# Antibody Fv edits against ribosomal protein bS16

The binder covered a surface of bS16 made mostly of strands, with neighboring loops and helical residues at its edges, where charged side chains lay among aromatic ones. The target was small ribosomal subunit protein bS16 from Eisenbacteria bacterium, and the binder was an antibody Fv. Every structure and effect described here was computed by a predictive model, not measured.

Target sequence: MATMIRMQRAGARNHPAYRIVVTHSRSPRDGRFIEKVGYYNPTQTPIMLQIDEERVEYWLSQGAKCSESVATLYKRQRAGKVAELTGRPKFKERKAAKKAAAKAGGGEE

Starting Fv: VH: EVQLVESGGGLVQPGGSLRLSCAASGLTFDDYGMSWVRQAPGKGLEWVSVFRPGGKSKNADSVKGRFTISRDNSKNTLYLQMNSLRAEDTAVYYCARTGSEDDMDVWGQGTTVTVSS VL: DIQMTQSPSSLSASVGDRVTITCRASQSISDSLNWYQQKPGKAPKLLIYAINNLESGVPSRFSGSGSGTDFTLTISSLQPEDFAIYYCQEYSFNSGLWTFGPGTKVDIK

Modelled complex:
């Protein structure tokens, strides 16, 4: 049985939020899921991340595979480094962020 | 169609014990979490306990150490063993299926527990 | 621990009125925020799951909205059969706990 732990887009347009869900690997990304095991909202301050580690470990023990993005978030939560998810950007300088805000250069979430 | 039927309620003295049952039909316990939710007379809903796939359980702090949730897959039945009962445990006890959205989408009709001298 | 409040605690309204019930969490929660209706002498019934999704068989006059800490249930045109107590409920992935709000009683004038 092929199961995956992946992110599912939730939230309103321009307010991206993500469910962390267990699905069958053949299921559509936005389709039905077996269990919701977490929630991630990068647009909140502070960033909202909740992952039920007990449930994730159960599904991993049953052979589920994590997507790369879920694995990254899970690692950060386990290490107590959720604050680093604020996108502490590798700015070369903080000045670049002010200038980039005027141009909607692709980056959709 | 999923149906849940609770039983085992009754009158019991403080310090006593009681075991509630929830018989399920139309579902396989392996696929769903199952919860107990109670409602004291004239009061709101209070979550009590959950049994999840994989044999994991959790209790509300108000009943921790006194109540034990379990299931018998051969009988498709969920149990709540209630020990050291107190007057504040007096309530209607509902069995509910816990869905994938962490909602409770199927409910039984409830069984009444009265803890009184 | 998450505490949930609801306002108002009770209200009276006429048939055809628009009714809004508010649910507030003590801190930001995930999208696992659900609404239930309970009529006298009956078990609760799921109305809305995951903030704004109508359960099958629930009339379209019911709707949900909100995010973060503030959530609403709206009945666009109150009907006589909507006399009930309405509860919100959240689930926290970090604690594994379900929390119900205290309820809002809706009476028909």
């Amino acid at each position: 049985m092929a199961t995956m732990i992946r992110m599912q887009r939730a939230g309103a347009r321009n307010h991206p939020a993500y469910r962390i869900v267990v699905t069958h690997s053949r299921s559509p990304r936005d389709g039905r899921f077996i269990e919701k095991v977490g929630y991630y909202n990068p647009t909140q301050t502070p960033i909202m991340l909740q992952i039920d580690e007990e449930r994730v470990e159960y599904w991993l023990s049953q052979g589920a595979k994590c997507s790369e993005s879920v694995a990254t978030l899970y690692k950060r939560q386990r290490a107590g480094k959720v604050a680093e998810l604020t996108g502490r950007p590798k700015f070369k300088e903080r000045k670049a962020a002010k200038k980039a805000a005027a141009k909607a250069g692709g980056g959709e979430e | 169609e999923v149906q849940l039927v609770e039983s085992g309620g009754g009158l019991v003295q403080p310090g006593g014990s009681l075991r509630l049952s929830c018989a399920a039909s139309g579902l396989t316990f392996d696929d769903y979490g199952m919860s107990w939710v109670r409602q004291a007379p004239g009061k709101g809903l209070e979550w009590v306990s959950v049994f999840r796939p994989g044999g994991k359980s959790k209790n509300a702090d108000s009943v921790k150490g006194r109540f034990t949730i379990s299931r018998d897959n051969s009988k498709n039945t969920l149990y709540l063993q209630m020990n050291s009962l107190r007057a504040e445990d007096t309530a209607v006890y509902y069995c509910a299926r816990t869905g994938s959205e962490d909602d409770m989408d199927v409910w039984g009709q409830g069984t009444t527990v009265t803890v009184s001298s | 621990d998450i505490q949930m409040t609801q306002s108002p605690s009770s209200l009276s309204a006429s048939v055809g009125d628009r009714v809004t019930i508010t649910c507030r969490a003590s801190q930001s929660i995930s999208d696992s925020l659900n609404w239930y209706q309970q009529k006298p002498g009956k078990a609760p019934k799921l109305l809305i799951y995951a903030i704004n999704n109508l359960e099958s068989g629930v009339p379209s006059r019911f709707s949900g909205s909100g995010s973060g800490t503030d959530f609403t249930l709206t009945i666009s045109s109150l009907q006589p059969e909507d006399f009930a107590i309405y509860y919100c409920q959240e689930y926290s992935f970090n604690s594994g706990l379900w929390t119900f709000g205290p309820g809002t009683k809706v009476d028909i004038k």

Binder residues are marked HC (heavy chain) or LC (light chain) and numbered sequentially along each chain. Unmarked residues belong to the target. Each variant was compared with the current lead, initially the starting Fv.

## LC D31S

LC Asp31, in CDR-L1, formed salt bridges with Arg19 and Lys36 and rested against Tyr39. Replacing it with serine was predicted to be strongly deleterious. The variant could not be placed reliably on the target, probably because a small neutral side chain could not pair with the two positive charges.

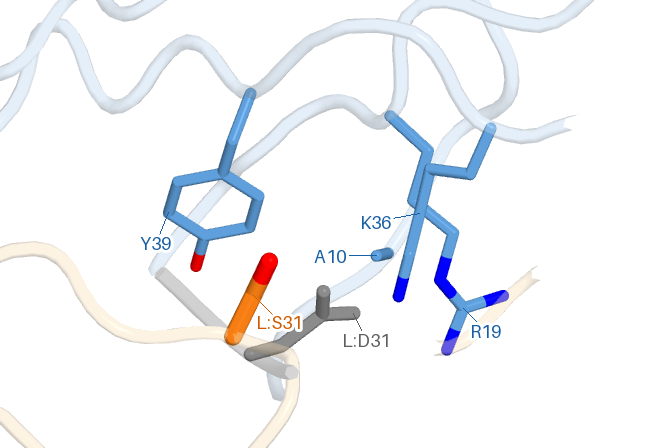
LC D31S overlaid on the earlier pose near Ala10, Arg19, Lys36 and Tyr39, with the old side chain gray, the new one orange and target residues blue. These views use one predicted model apiece and draw its polar contacts as dashes; only those that persist from model to model count as bonds in the text.

## LC S32E

The adjacent LC Ser32 hydrogen-bonded to Lys36. Glutamate here gave a large predicted loss, and the binding mode became uncertain. Although its charge complemented lysine, it may have been too long for the site or too close to LC Asp31.

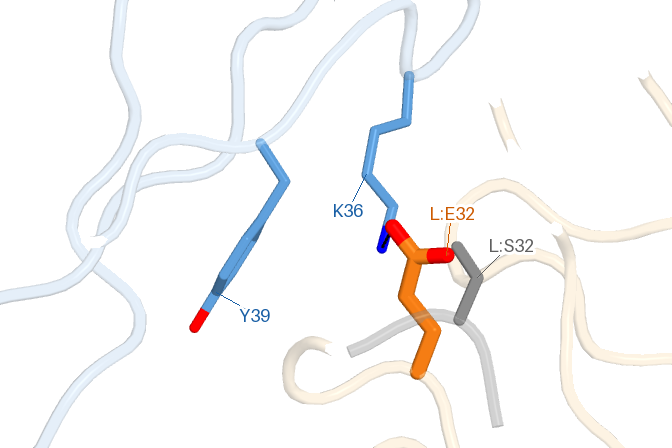
LC S32E with target Lys36 and Tyr39.

## LC F93W

LC Phe93, in CDR-L3, lay against Lys36, Val37, Gly38, Tyr39, Gln50 and Asp52, with a backbone hydrogen bond to Gln50. Tryptophan was computed to be highly unfavorable. No dependable pose emerged, suggesting that the double ring was too bulky for this patch.

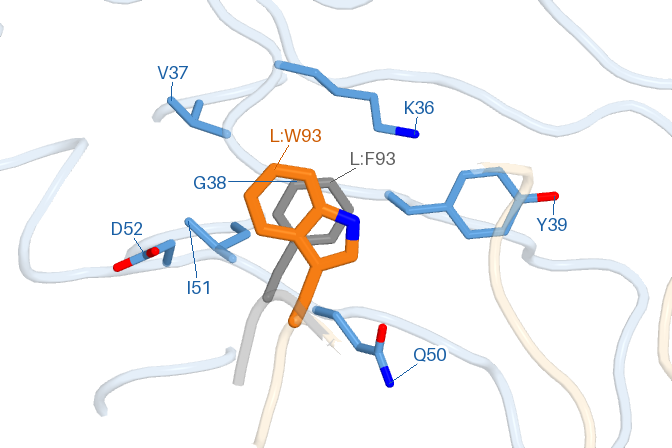
LC F93W with target Lys36 to Tyr39 and Gln50 to Asp52.

## LC S92N/F93M

This variant put asparagine at LC Ser92, which only grazed Gln50, and methionine in place of the broadly packed LC Phe93 ring. Predicted binding was reduced. LC Asn92 remained marginal, while LC Met93 kept the backbone hydrogen bond but lost Val37 and Asp52. Poorer coverage by a flexible side chain was a plausible cause, though the edits were not separated.

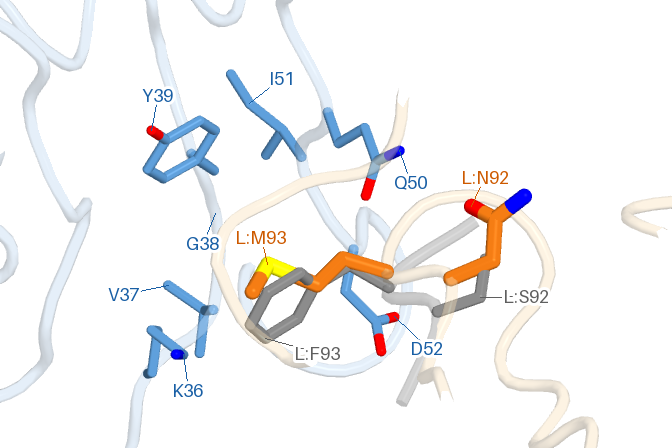
LC S92N/F93M with target Lys36 to Tyr39 and Gln50 to Asp52.

## LC F93Y

Tyrosine added a hydroxyl to LC Phe93, whose contacts spanned Lys36 to Tyr39, Gln50 and Asp52. The edit was predicted to be neutral and was not adopted. LC Tyr93 retained everything except the Tyr39 contact, consistent with a site suited to a single aromatic ring.

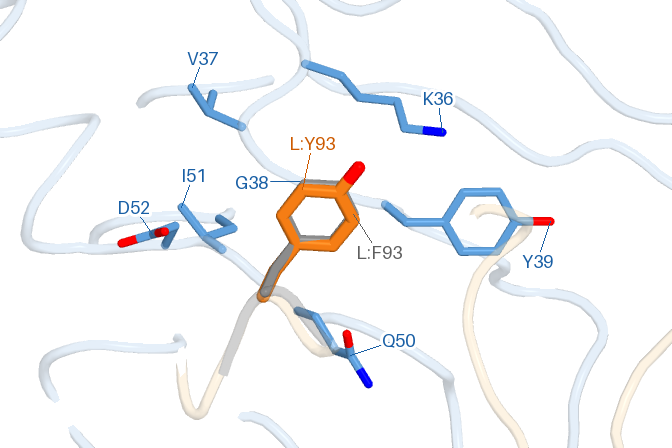
LC F93Y with target Lys36 to Tyr39 and Gln50 to Asp52.

## LC N53T/S92N

LC Asn53, in CDR-L2, had no persistent target contact, and LC Ser92 just brushed Gln50. Changing them to threonine and asparagine was predicted to be beneficial, and this variant became the current lead. Neither new residue made additional contacts, but LC Asn94 gained a hydrogen bond to the Ile51 backbone. A subtle shift of CDR-L3 may have been responsible, although neither edit could be credited alone.

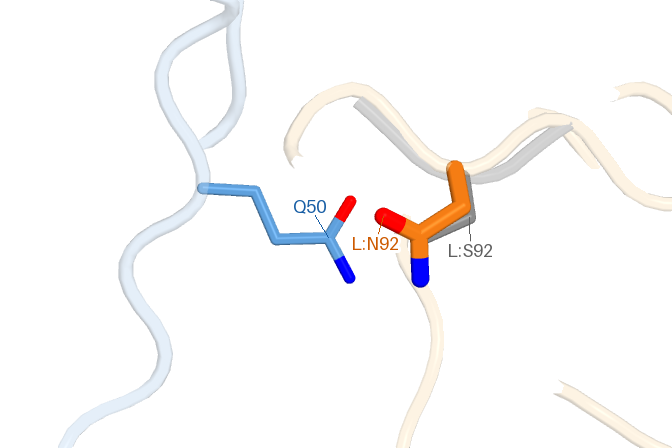
LC S92N with target Gln50.

## HC S100R

HC Ser100, in CDR-H3, touched Phe33. Arginine produced a predicted gain and was carried forward. It packed against both Phe33 and Ile34, and a hydrogen bond from LC Ser28 to Gln44, seen in the starting Fv, reappeared. The longer reach apparently outweighed any repulsion from nearby Arg32.

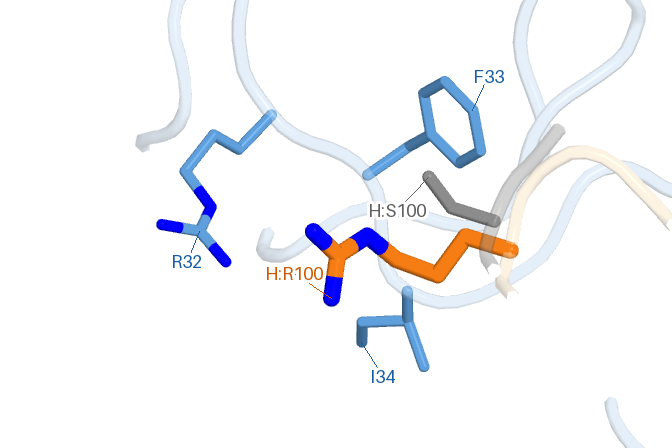
HC S100R with target Arg32, Phe33 and Ile34.

## HC R100D

Aspartate reversed the charge of HC Arg100, which lay on Phe33 and Ile34 close to Arg32. This was predicted to be severely damaging, and no reliable complex was obtained. Attraction to Arg32 might have been expected, but a short carboxylate probably packed poorly here and added negative charge near Glu35 and the acidic residues of CDR-H3.

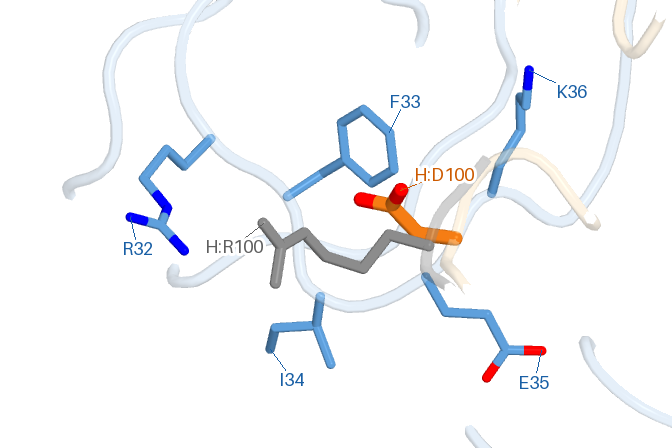
HC R100D overlaid on the earlier pose, with target Arg32 to Lys36.

## HC R52Y/LC F93W

HC Arg52, in CDR-H2, formed a salt bridge with Glu35 and lay against the like-charged Arg55, while LC Phe93 covered the strand patch around Val37 and Gln50. Substituting tyrosine and tryptophan, respectively, sharply reduced predicted binding and left the pose unresolved. LC F93W had already done this alone, so little could be inferred about HC R52Y.

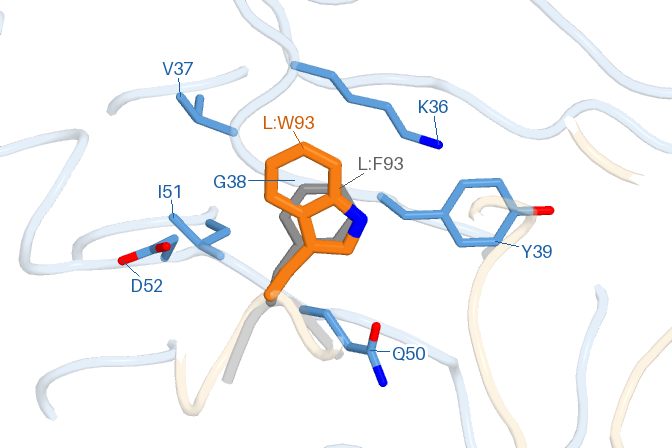
LC F93W with target Lys36 to Tyr39 and Gln50 to Asp52.

## HC E101L

HC Glu101, in CDR-H3, formed a salt bridge with Lys36. Leucine was computed to be unfavorable. It packed on Arg19 and Phe33, while the LC Ser28 bond to Gln44 and the LC Phe93 contact with Tyr39 disappeared. Nonpolar packing seemed a poor substitute for the charge pair.

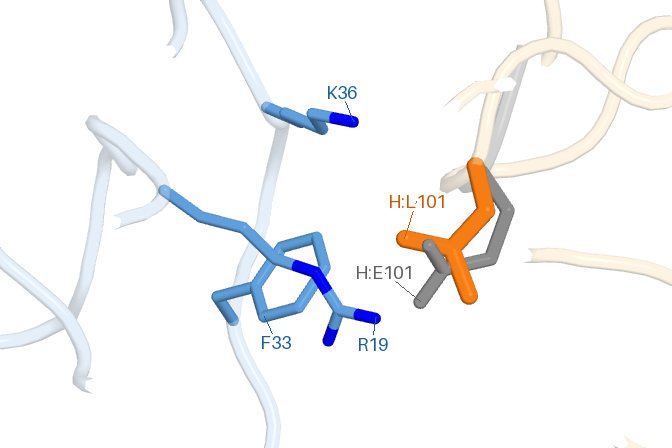
HC E101L with target Arg19, Phe33 and Lys36.

## LC S28D

LC Ser28, in CDR-L1, hydrogen-bonded to Gln44. With aspartate, the predicted loss was large. LC Asp28 still touched Gln44 but made no hydrogen bond. A carboxylate may have been costly to hold there without a positive partner, though the contacts did not fully explain the size of the effect.

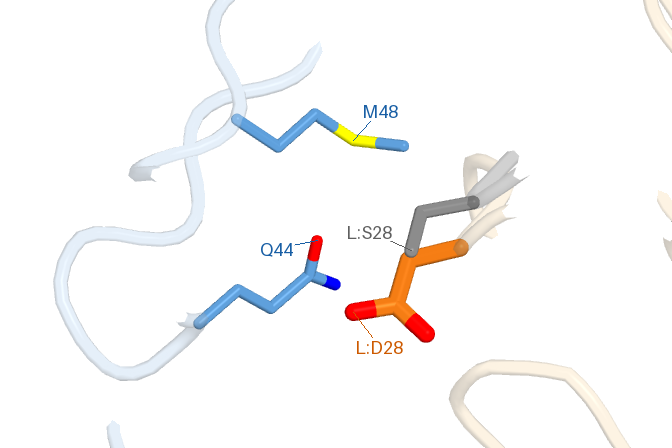
LC S28D with target Gln44 and Met48.

## HC D102M

HC Asp102, in CDR-H3, made only glancing contact with Lys36. Methionine was predicted to be advantageous and joined the current lead. It was similarly peripheral, but HC Arg52 gained a salt bridge with Asp52, while LC Phe93 lost contact with Tyr39. The effect was probably indirect, perhaps through a changed loop shape or less crowding of negative charge.

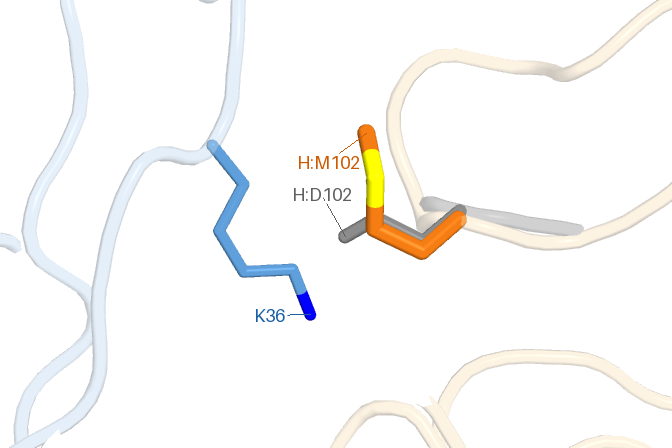
HC D102M with target Lys36.

## HC R100Q

In the current lead, HC Arg100 packed on Phe33 and Ile34 and hydrogen-bonded to the backbone of both. With glutamine, predicted binding was essentially unchanged, and arginine was kept. HC Gln100 preserved those hydrogen bonds and the Phe33 packing. Reach and hydrogen-bond donation therefore seemed more important than positive charge, which also fitted the results for serine and aspartate.

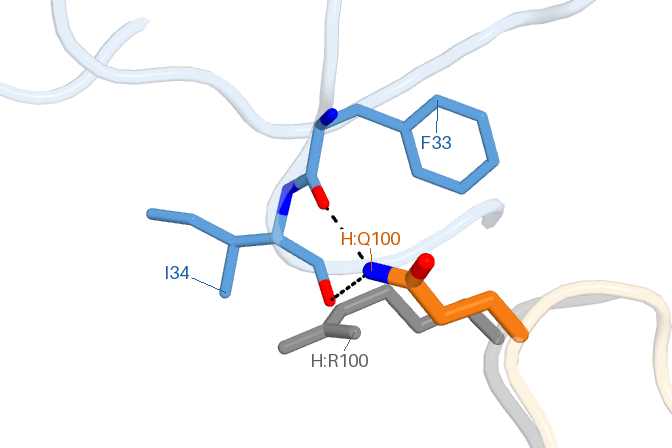
HC R100Q with target Phe33 and Ile34.

## HC S57D/LC E55Q

Neither HC Ser57 in CDR-H2 nor LC Glu55 in CDR-L2 contacted the target consistently. Changing them to aspartate and glutamine was predicted to be neutral, and the pair was not retained. Both stayed clear of the target. The LC Ser28 bond to Gln44 was lost, suggesting that its absence alone did not account for the LC S28D result.

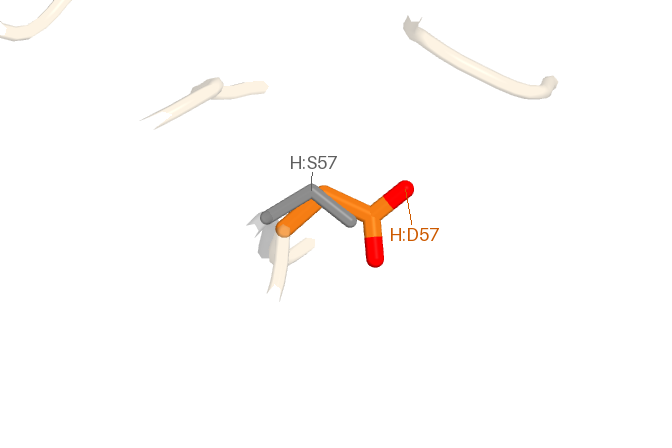
HC S57D, with no target residue near enough to draw.

## HC M34L

HC Met34, in CDR-H1, had no lasting contact with the target. Leucine was predicted to be tolerated, with no gain, and the current lead stood. The new residue also stayed out of the interface, as might be expected for a conservative hydrophobic swap.

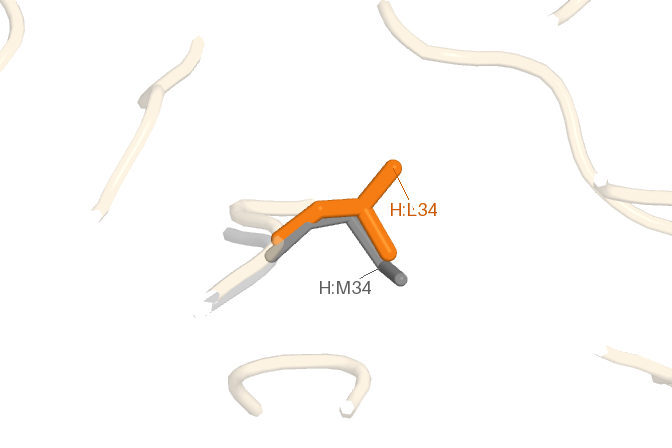
HC M34L, with no target residue near enough to draw.

## HC R52Y/LC D31N

HC Arg52 now paired with Glu35 and Asp52 and rested on Arg55, while LC Asp31 paired with Arg19 and Lys36 and touched Tyr39. Replacing them with tyrosine and asparagine was computed to be strongly unfavorable. No credible pose was found. Removing both sets of salt bridges was the likely cause, but each edit's share remained unknown.

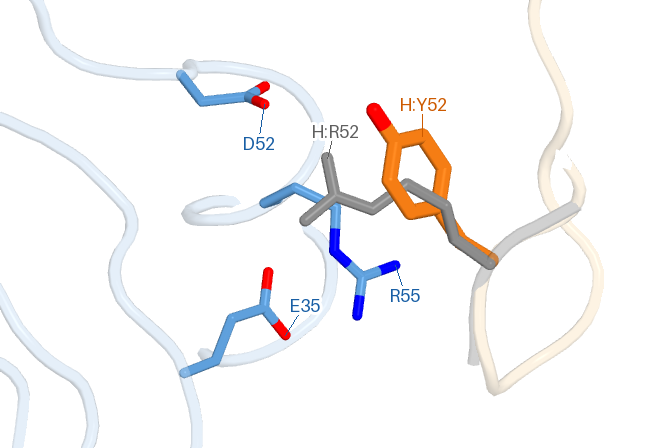
HC R52Y overlaid on the earlier pose, with target Glu35, Asp52 and Arg55.

## Best design

The best design carried HC S100R/D102M and LC N53T/S92N. Its predicted binding was greatly improved over the starting Fv, and its interface was modelled with confidence.

Final Fv: VH: EVQLVESGGGLVQPGGSLRLSCAASGLTFDDYGMSWVRQAPGKGLEWVSVFRPGGKSKNADSVKGRFTISRDNSKNTLYLQMNSLRAEDTAVYYCARTGREMDMDVWGQGTTVTVSS VL: DIQMTQSPSSLSASVGDRVTITCRASQSISDSLNWYQQKPGKAPKLLIYAINTLESGVPSRFSGSGSGTDFTLTISSLQPEDFAIYYCQEYNFNSGLWTFGPGTKVDIK

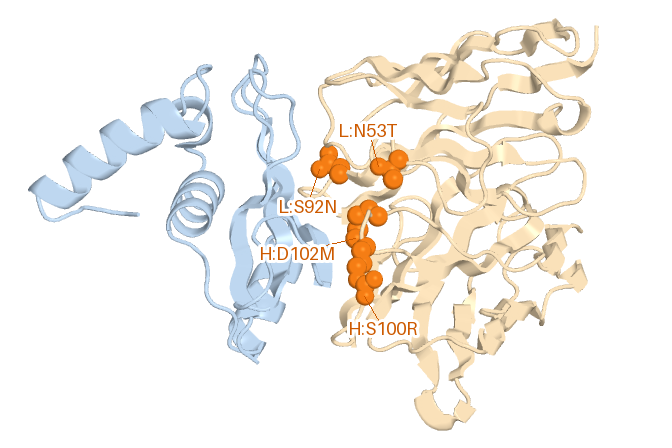
The final complex, with the target pale blue, the binder pale orange and side chains that differ from the start as orange spheres.

## What the target wanted from a binder

The predictions favored acidic partners for the basic pair Arg19 and Lys36: aspartate at LC 31 reached both, and glutamate at HC 101 reached Lys36, with a small serine at LC 32 adding a hydrogen bond. HC Arg52 complemented Glu35 and Asp52, although it was never edited alone.

The strand patch around Val37, Gly38 and Gln50 favored a single aromatic ring at LC 93, either phenylalanine or tyrosine. Beside it, LC Asn94 hydrogen-bonded to the Ile51 backbone and Gln77. Phe33 and Ile34 favored a long hydrogen-bond donor at HC 100, either arginine or glutamine. At the margins, serine was preferred to aspartate at LC 28, and methionine to aspartate at HC 102.

The predictions argued against tryptophan at LC 93, against removing the charge at LC 31 or HC 101, and against new acids at LC 28, LC 32 or HC 100. A nearby positive charge on the target was not enough to make an added acid favorable.